# Fitting a minibinder to a DUF2116 zinc-ribbon protein

A binder for this site has to cover exposed leucines while also accommodating the lysines, asparagines and glutamine around them, so a single surface must serve both greasy and polar partners. The target is a DUF2116 family Zn-ribbon domain-containing protein from Salibacter, and the binder is a helical miniprotein of 93 residues. Every structure and outcome here is computed, and none is measured.

Target sequence: MSERACLECGEKLRGRIDKRFCDADCRSSYHNRKHRDEDAYYRKINKKLKKNRCILNDLNDGGKTKISKLKLLQNGFNFNYFTHILRTKKGGIYFFCYDQGYIELDENMFLLVENKSED

Starting binder sequence: QDEKEELLRRFRTFFRILRLILRLIKRLSENGEIDVDEESLDELEEALDQFEQTYERQIEEDDDDDYEDLQDQFQMFIEVALEEMLKLVRKKQ

In silico complex, binder last:
Amino acid sequence: MSERACLECGEKLRGRIDKRFCDADCRSSYHNRKHRDEDAYYRKINKKLKKNRCILNDLNDGGKTKISKLKLLQNGFNFNYFTHILRTKKGGIYFFCYDQGYIELDENMFLLVENKSED
Amino acid sequence: QDEKEELLRRFRTFFRILRLILRLIKRLSENGEIDVDEESLDELEEALDQFEQTYERQIEEDDDDDYEDLQDQFQMFIEVALEEMLKLVRKKQ
């Protein structure tokens, strides 16, 4: 890490060799901006995951529903975003967006499932 | 911004093509050239209508900077919609 320039404003630092900021204001601004940027990214990704979960939940009548890929897509489902997978012993793969999931049955057909697992 | 407008233009062009193909399928069915389940046609038309509304809303929102992701969803929908249209035409055999 360069100890010669403020991490927030870029101005040359004077004083101790381990100094990273001009003053407390720069330190606070740097910390706040960095946290805000990170939080915004997490919210962006989680928004997609939550939207996917809502779509699956709304379409899953009774906890096991067969549905087409077209139906998922027309509702805005985004296959690029899921939280985790579960493999079956027969080589099938469940994909989950939190507690709502799906598994491919045939080309372009899925079974929607619900995982009522604890925390 | 230029990517957003180009994406929207491409979306509208290809979506118009999809609707023309669907209209042709309906005409062929009305002429007796193919035997297509009317419920399947209605579902496909509803899918086109709903996706168009959903996708245009997503493109117009300011909080989505990942246009590659929107392109992937659009491409996937087009591919699946065309596959479904092909299935409708081939069931006549």

The binder engages through helices 2 and 3. Its Ala47, Phe51, Met76, Phe77 and Val80 cover a patch around target Leu70, Leu73 and Gln74. Alongside, binder Asp69 pairs with target Lys48 and hydrogen-bonds to a target loop at Asn78 and Asn80. Below, target residues are labelled as such, and all others belong to the binder.

## Design 1

With Gln58→Tyr, Val80→Arg, Glu83→Met and Glu84→Ala, computed binding goes down. On helix 3, Arg80 keeps the valine's packing partners and adds hydrogen bonds to target Glu107 and Asn108, but brings a positive charge near target Lys69. Met83 loses the glutamate's bond to target Asn108, Ala84 makes no lasting contact, and Tyr58 settles against target Lys51 and Gly76. Repulsion may outweigh the gains, though no single change is isolated.

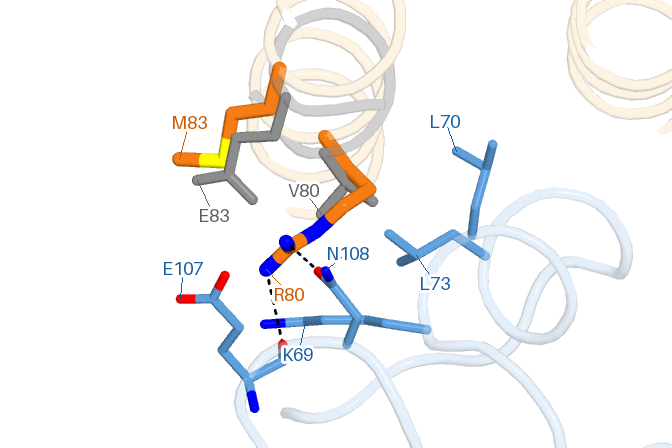
Val80→Arg and Glu83→Met near target Lys69, Leu70, Leu73, Glu107 and Asn108, with old side chains gray, new ones orange and target residues blue. These views use one predicted model apiece and draw its polar contacts as dashes; some don't hold up in repeat predictions, and the text doesn't count them.

## Design 2

Gln50→Met, Phe51→Asn, Asp72→Met and Lys87→Arg give a far poorer predicted binder. The methionines give up hydrogen bonds, from position 50 to target Gln74 and Asn75 and from position 72 to target Asn80. Asn51 bonds to the backbone of target Gln74 but no longer covers target Leu73. Trading a ring for a small amide beside that leucine is a plausible cost.

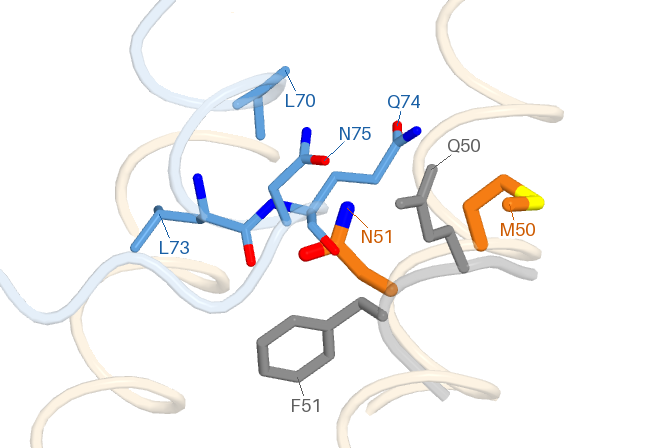
Phe51→Asn and Gln50→Met beside target Leu70, Leu73, Gln74 and Asn75.

## Design 3

Asp64→Gly is predicted to be tolerated, with no real gain. Neither residue holds a contact with the target from this part of helix 3. The hydrogen bond between Asp72 and target Asn80 also disappears, which suggests that it is dispensable.

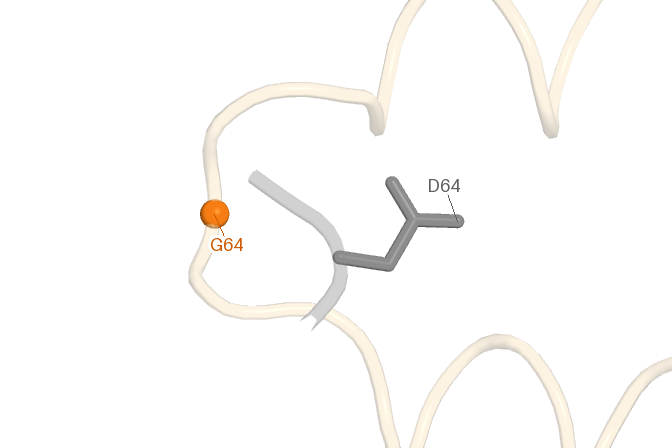
Asp64→Gly, with the old binder laid onto the new pose and no target residue near enough to draw.

## Design 4

After Ser40→Asp, Gln50→Ser, Gln58→Asp and Asp69→Glu, predicted affinity stays about level. Asp58 forms a salt bridge with target Lys51, and Ser50 bonds to the backbone of target Gln74. Glu69 keeps the bridge to target Lys48 while exchanging a hydrogen bond to target Asn80 for one to target Tyr81. Position 40 makes no contact. Elsewhere Phe77 slips off target Leu73, so gains and losses may cancel.

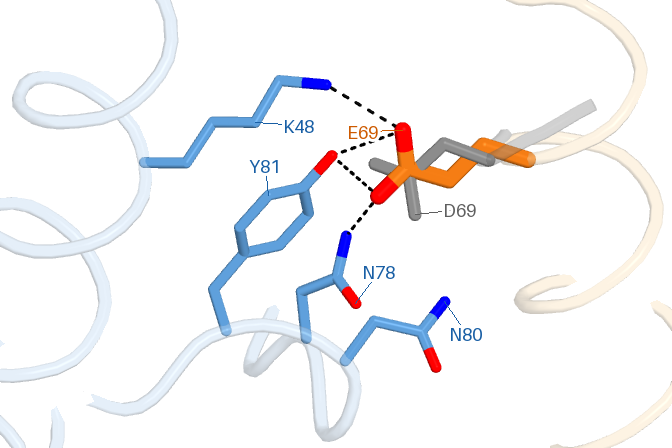
Asp69→Glu among target Lys48, Asn78, Asn80 and Tyr81.

## Design 5

Glu5→Arg leaves computed binding essentially unchanged. The position lies on helix 1 and engages the target with neither side chain, which probably explains why even a charge reversal matters so little.

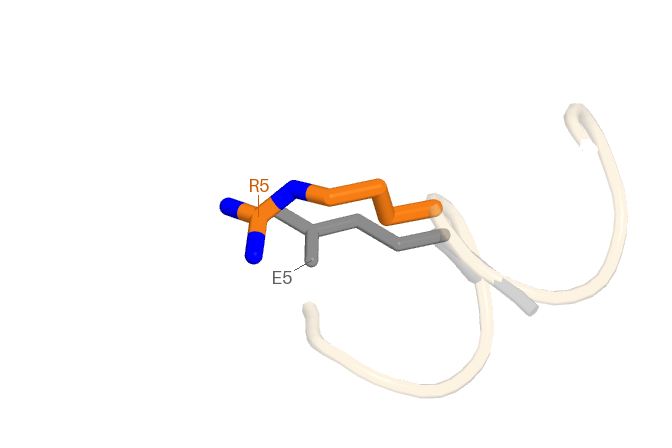
Glu5→Arg, with no target residue close enough to show.

## Design 6

Combining Gln50→Ser, Gln58→Glu, Asp64→Gly and Lys87→Arg yields a predicted binder about as good as the start. Ser50 again finds the backbone of target Gln74, while Gly64 and Arg87 have no stable partner. Glu58 pairs with target Lys51, which the glutamine only grazed. Both acids at 58 thus make this bridge without evident benefit, perhaps because water competes well for charges at the rim.

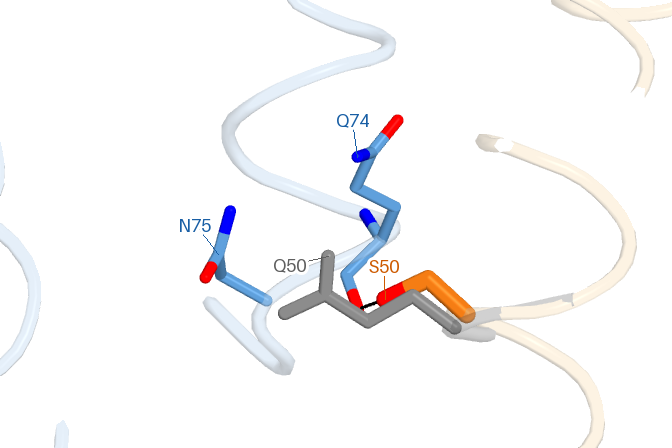
Gln50→Ser next to target Gln74 and Asn75.

## Design 7

Phe77→Leu makes predicted affinity fall sharply. The phenylalanine on helix 3 lies against target Leu70 and Leu73, whereas leucine hardly reaches either, and Met76 loses its contact with target Lys69 as well. Being hydrophobic is apparently not enough here. The broad, flat ring seems to fill the space over these leucines in a way that a branched chain cannot.

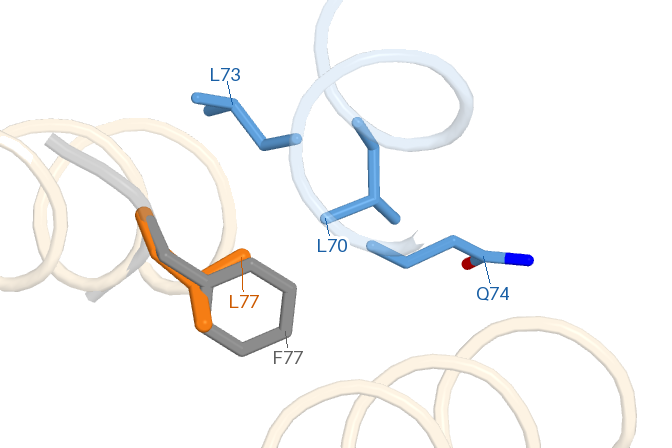
Phe77→Leu facing target Leu70, Leu73 and Gln74.

## Design 8

Asp65→Asn, Asp66→Glu, Phe77→Tyr and Val80→Gly are together predicted to be severely damaging. The binder can no longer be placed reliably, so its new contacts are unknown. Previously, Phe77 and Val80 both covered target Leu70 and Leu73, and the aspartates lay near target Lys44. Glycine removes packing surface and tends to loosen a helix, and the tyrosine hydroxyl may be hard to bury, but these possibilities cannot be separated.

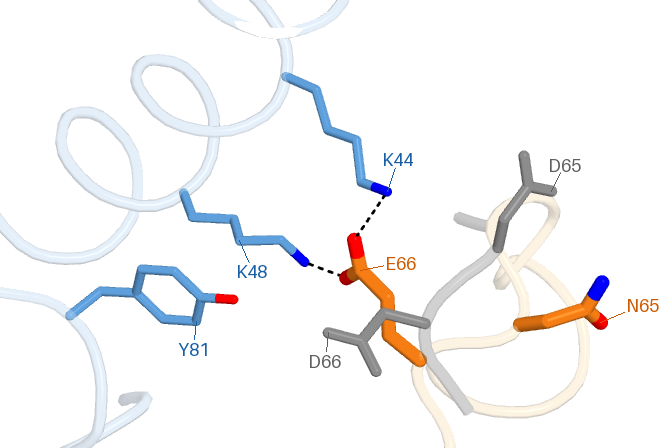
Asp66→Glu and Asp65→Asn with target Lys44, Lys48 and Tyr81.

## Design 9

Lys87→Arg alone has little effect on predicted affinity. The lysine, late in helix 3, only brushes target Glu107 and Asn108, and the arginine holds no contact. The charge is conserved, and there seems to be little interaction to lose.

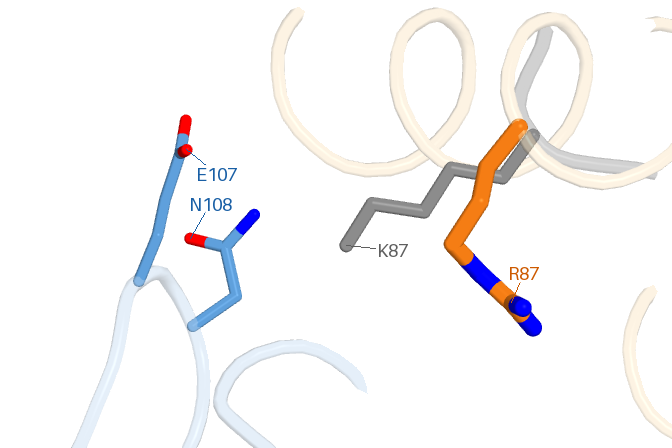
Lys87→Arg near target Glu107 and Asn108.

## Design 10

Phe77→Val produces a poorer predicted binder. Valine loses the ring's contacts with target Leu70 and Leu73, while Phe51 now reaches target Leu70. That compensation might explain why the loss is milder than with the larger leucine. Neither aliphatic residue replaces the ring.

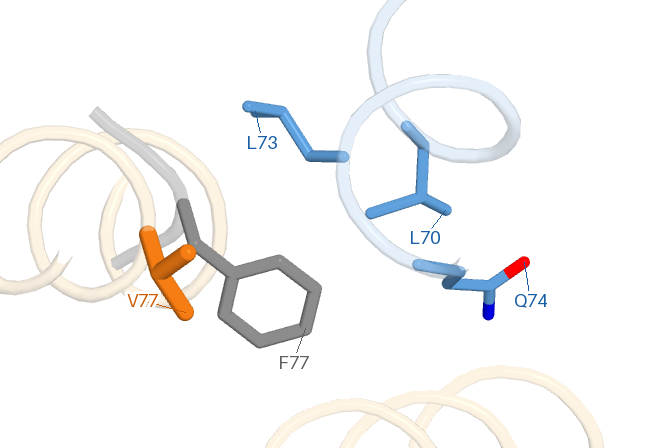
Phe77→Val opposite target Leu70, Leu73 and Gln74.

## Design 11

With only Gln50→Ser, computed binding holds steady. The serine on helix 2 still rests against target Gln74 but lacks the glutamine's hydrogen bonds to that residue and to target Asn75. Those bonds probably contribute little beyond what the same groups get from water.

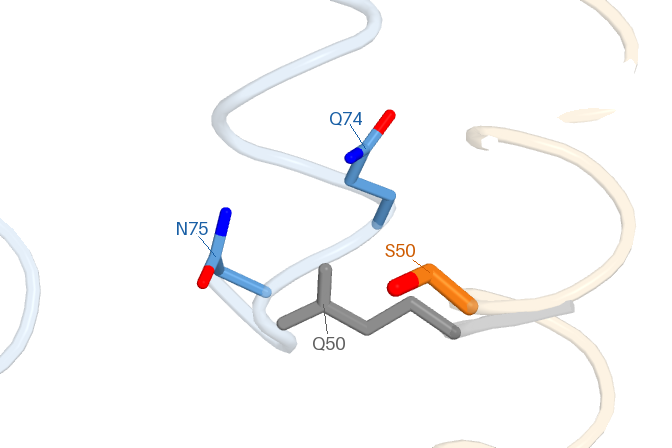
Gln50→Ser alongside target Gln74 and Asn75.

## Design 12

Phe51→Tyr is predicted to be advantageous. Tyrosine lies against target Leu73 and Gln74 just as phenylalanine did, with no new hydrogen bond to the target, and Asp72 loses its bond to target Asn80. The contacts therefore do not explain the gain, although a ring with a polar tip may suit this partly polar surface. Tyr51 is carried forward, and this replaces the start as the best design so far.

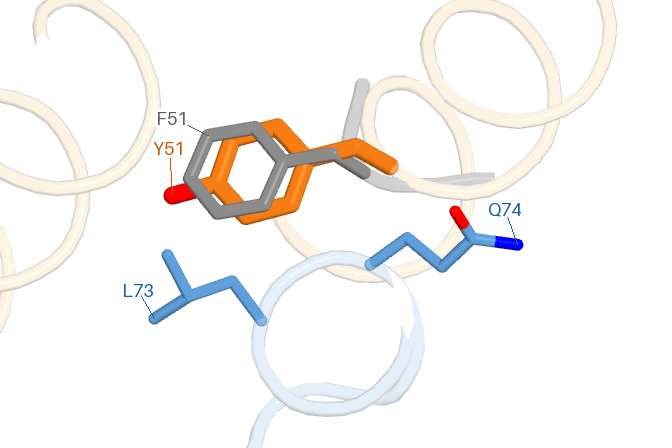
Phe51→Tyr against target Leu73 and Gln74.

## Design 13

Lys87→Arg, now on the Tyr51 background, again leaves predicted affinity about where it was. A glancing contact between the lysine and target Asn108 vanishes, and the arginine finds nothing in its place. Lysine is retained.

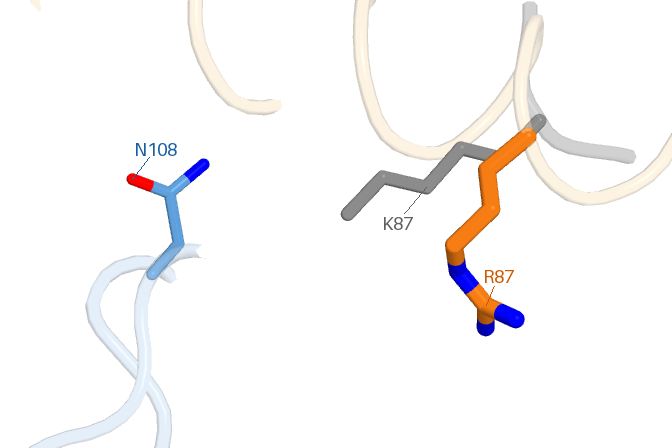
Lys87→Arg beside target Asn108.

## Design 14

Ala47→Val, Tyr51→Met, Asp69→Leu and Ala81→Val send computed binding steeply down. Leu69 touches target Asn80 and Tyr81 but cannot keep the salt bridge to target Lys48 or the hydrogen bond to target Asn78. Val47 loses the alanine's contact with target Leu70, Met51 keeps the ring's partners, and position 81 remains marginal. Gln50 and Thr54 also shed hydrogen bonds. The missing charge and a disturbed fit of helix 2 could both contribute.

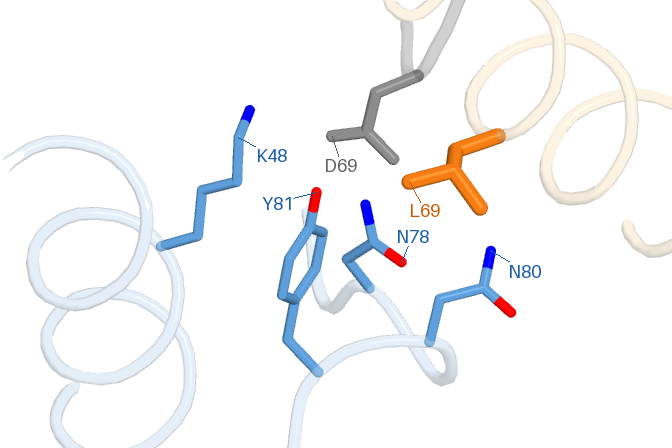
Asp69→Leu among target Lys48, Asn78, Asn80 and Tyr81.

## Design 15

Glu38→Gln is predicted to be neutral. This helix 2 position has no lasting contact with the target before or after, so removing its charge breaks no pairing across the interface.

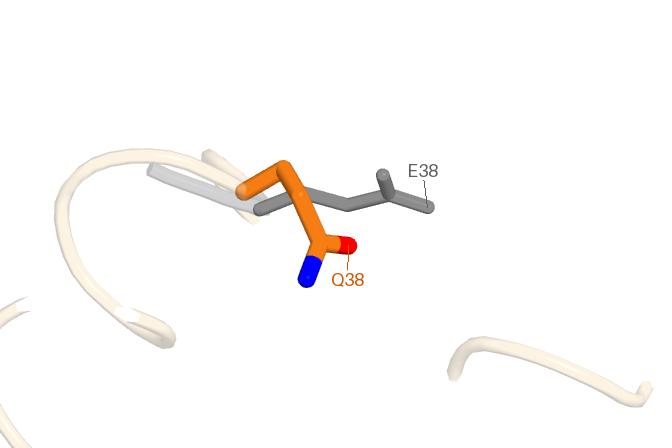
Glu38→Gln, too far from the target for any of its residues to be drawn.

## Design 16

With Ala47→Asn, Asp64→Gln, Gln73→Lys and Glu83→His, predicted affinity falls a long way. Lys73 bonds to the backbone of target Gly76 but sits near the like charge of target Lys51, and Asp69 loses its bridge to target Lys48. Asn47 gives up contact with target Gln74, and Gln64 with target Lys44. His83 replaces a repulsion from target Glu107 with a hydrogen bond. One likely cost is making the binder more positive opposite the target's lysines.

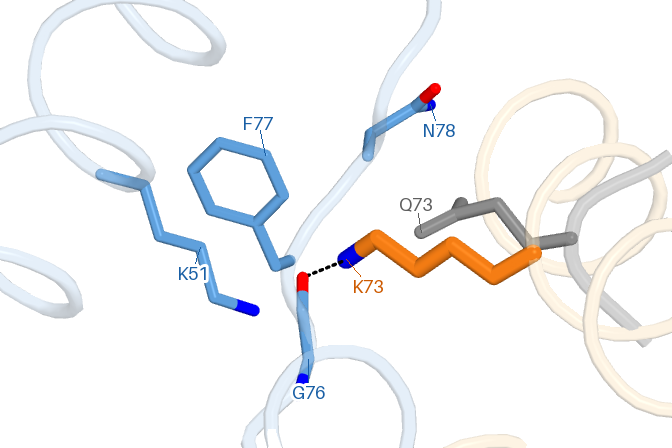
Gln73→Lys near target Lys51, Gly76, Phe77 and Asn78.

## Design 17

With Gln50→Ser, Thr54→Val, Asp69→Glu and Met76→Leu, predicted affinity rises. Glu69 keeps the links to target Lys48 and Asn78 and adds hydrogen bonds to target Asn80 and Tyr81, presumably through its longer reach. Val54 gives up the threonine's bond to the backbone of target Gln74 and leans on target Asn75, while Ser50 now bonds to that backbone. Leu76 retains only target Leu73 of the methionine's partners.

Ser50 and Glu69 also appear in design 4 without a gain, so the credit belongs to the combination. All four changes join Tyr51 in the best design so far.

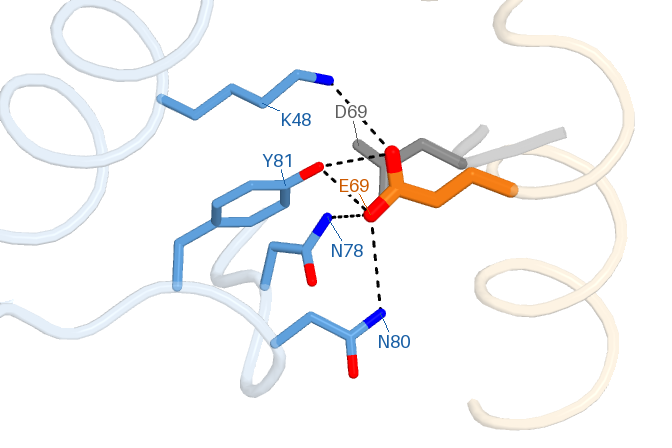
Asp69→Glu with target Lys48, Asn78, Asn80 and Tyr81.

## Design 18

Glu84→Lys makes no appreciable difference to computed binding and is not kept. Either side chain lies against target Leu70, probably through its hydrocarbon stem, for which the terminal charge matters little. Neighbouring Glu83 loses its bond to target Asn108 at no apparent cost.

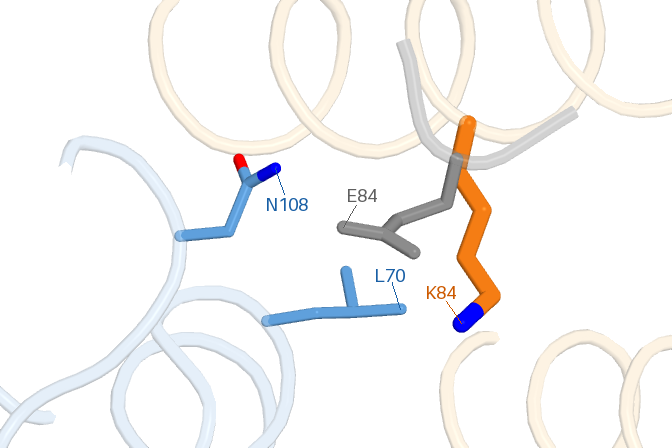
Glu84→Lys beside target Leu70 and Asn108.

## Design 19

Tyr51→Asn, Asp66→Trp, Gln73→Asn and Phe77→Ile make a much poorer predicted binder. No trustworthy arrangement of the complex emerges, leaving only the old contacts to interpret. The changes remove both rings from target Leu73 and Gln74, take away the acid bridging target Lys44 and Lys48, and shorten the side chain against target Asn78. The loss at 77 echoes designs 7 and 10, but its share is unknown.

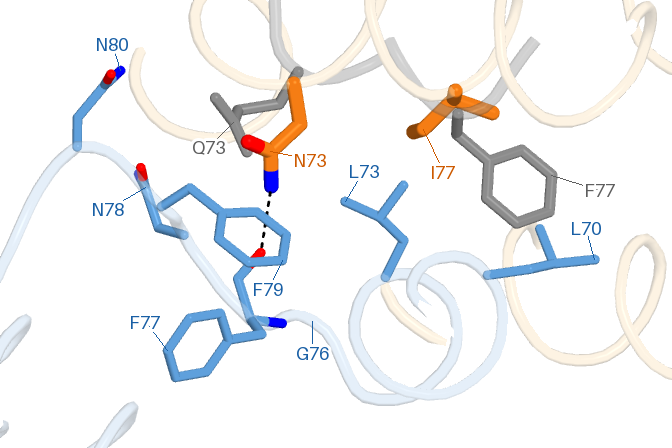
Gln73→Asn and Phe77→Ile with target Leu70, Leu73 and the target loop from Gly76 to Asn80.

## What this target wants

The best design overall is design 17, a better predicted binder than the start, with a confidently modelled interface. It carries Gln50→Ser, Phe51→Tyr, Thr54→Val, Asp69→Glu and Met76→Leu.

Final binder sequence: QDEKEELLRRFRTFFRILRLILRLIKRLSENGEIDVDEESLDELEEALDSYEQVYERQIEEDDDDDYEELQDQFQLFIEVALEEMLKLVRKKQ

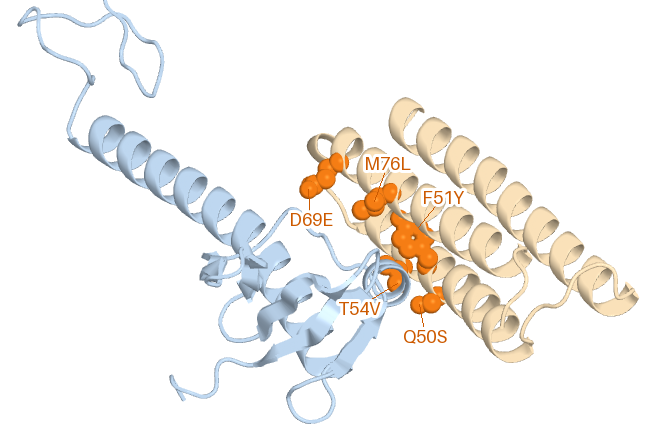
The whole final complex, with the target pale blue, the binder pale orange and side chains that differ from the start as orange spheres.

The predictions favor aromatic cover for target Leu70, Leu73 and Gln74. Single changes support phenylalanine over leucine or valine at binder position 77, and tyrosine over phenylalanine at 51. Around these rings, the favored design has nonpolar Ala47, Val54, Leu76 and Val80, although evidence for those comes only from combined changes.

On the polar flank, the predictions favor acids facing target Lys44 and Lys48. Asp65, Asp66 and Glu69 supply them, with Glu69 also bonding to the target loop and neutral Gln73 resting against it. Positions 5, 38, 50, 64, 84 and 87 tolerate the single changes tried. The clearest thing to avoid is an aliphatic replacement for Phe77. With less certainty, the predictions also disfavor losing the ring at 51 or the acid at 69, enlarging Ala47, and placing positive charge at 73 or 80 beside the target's lysines.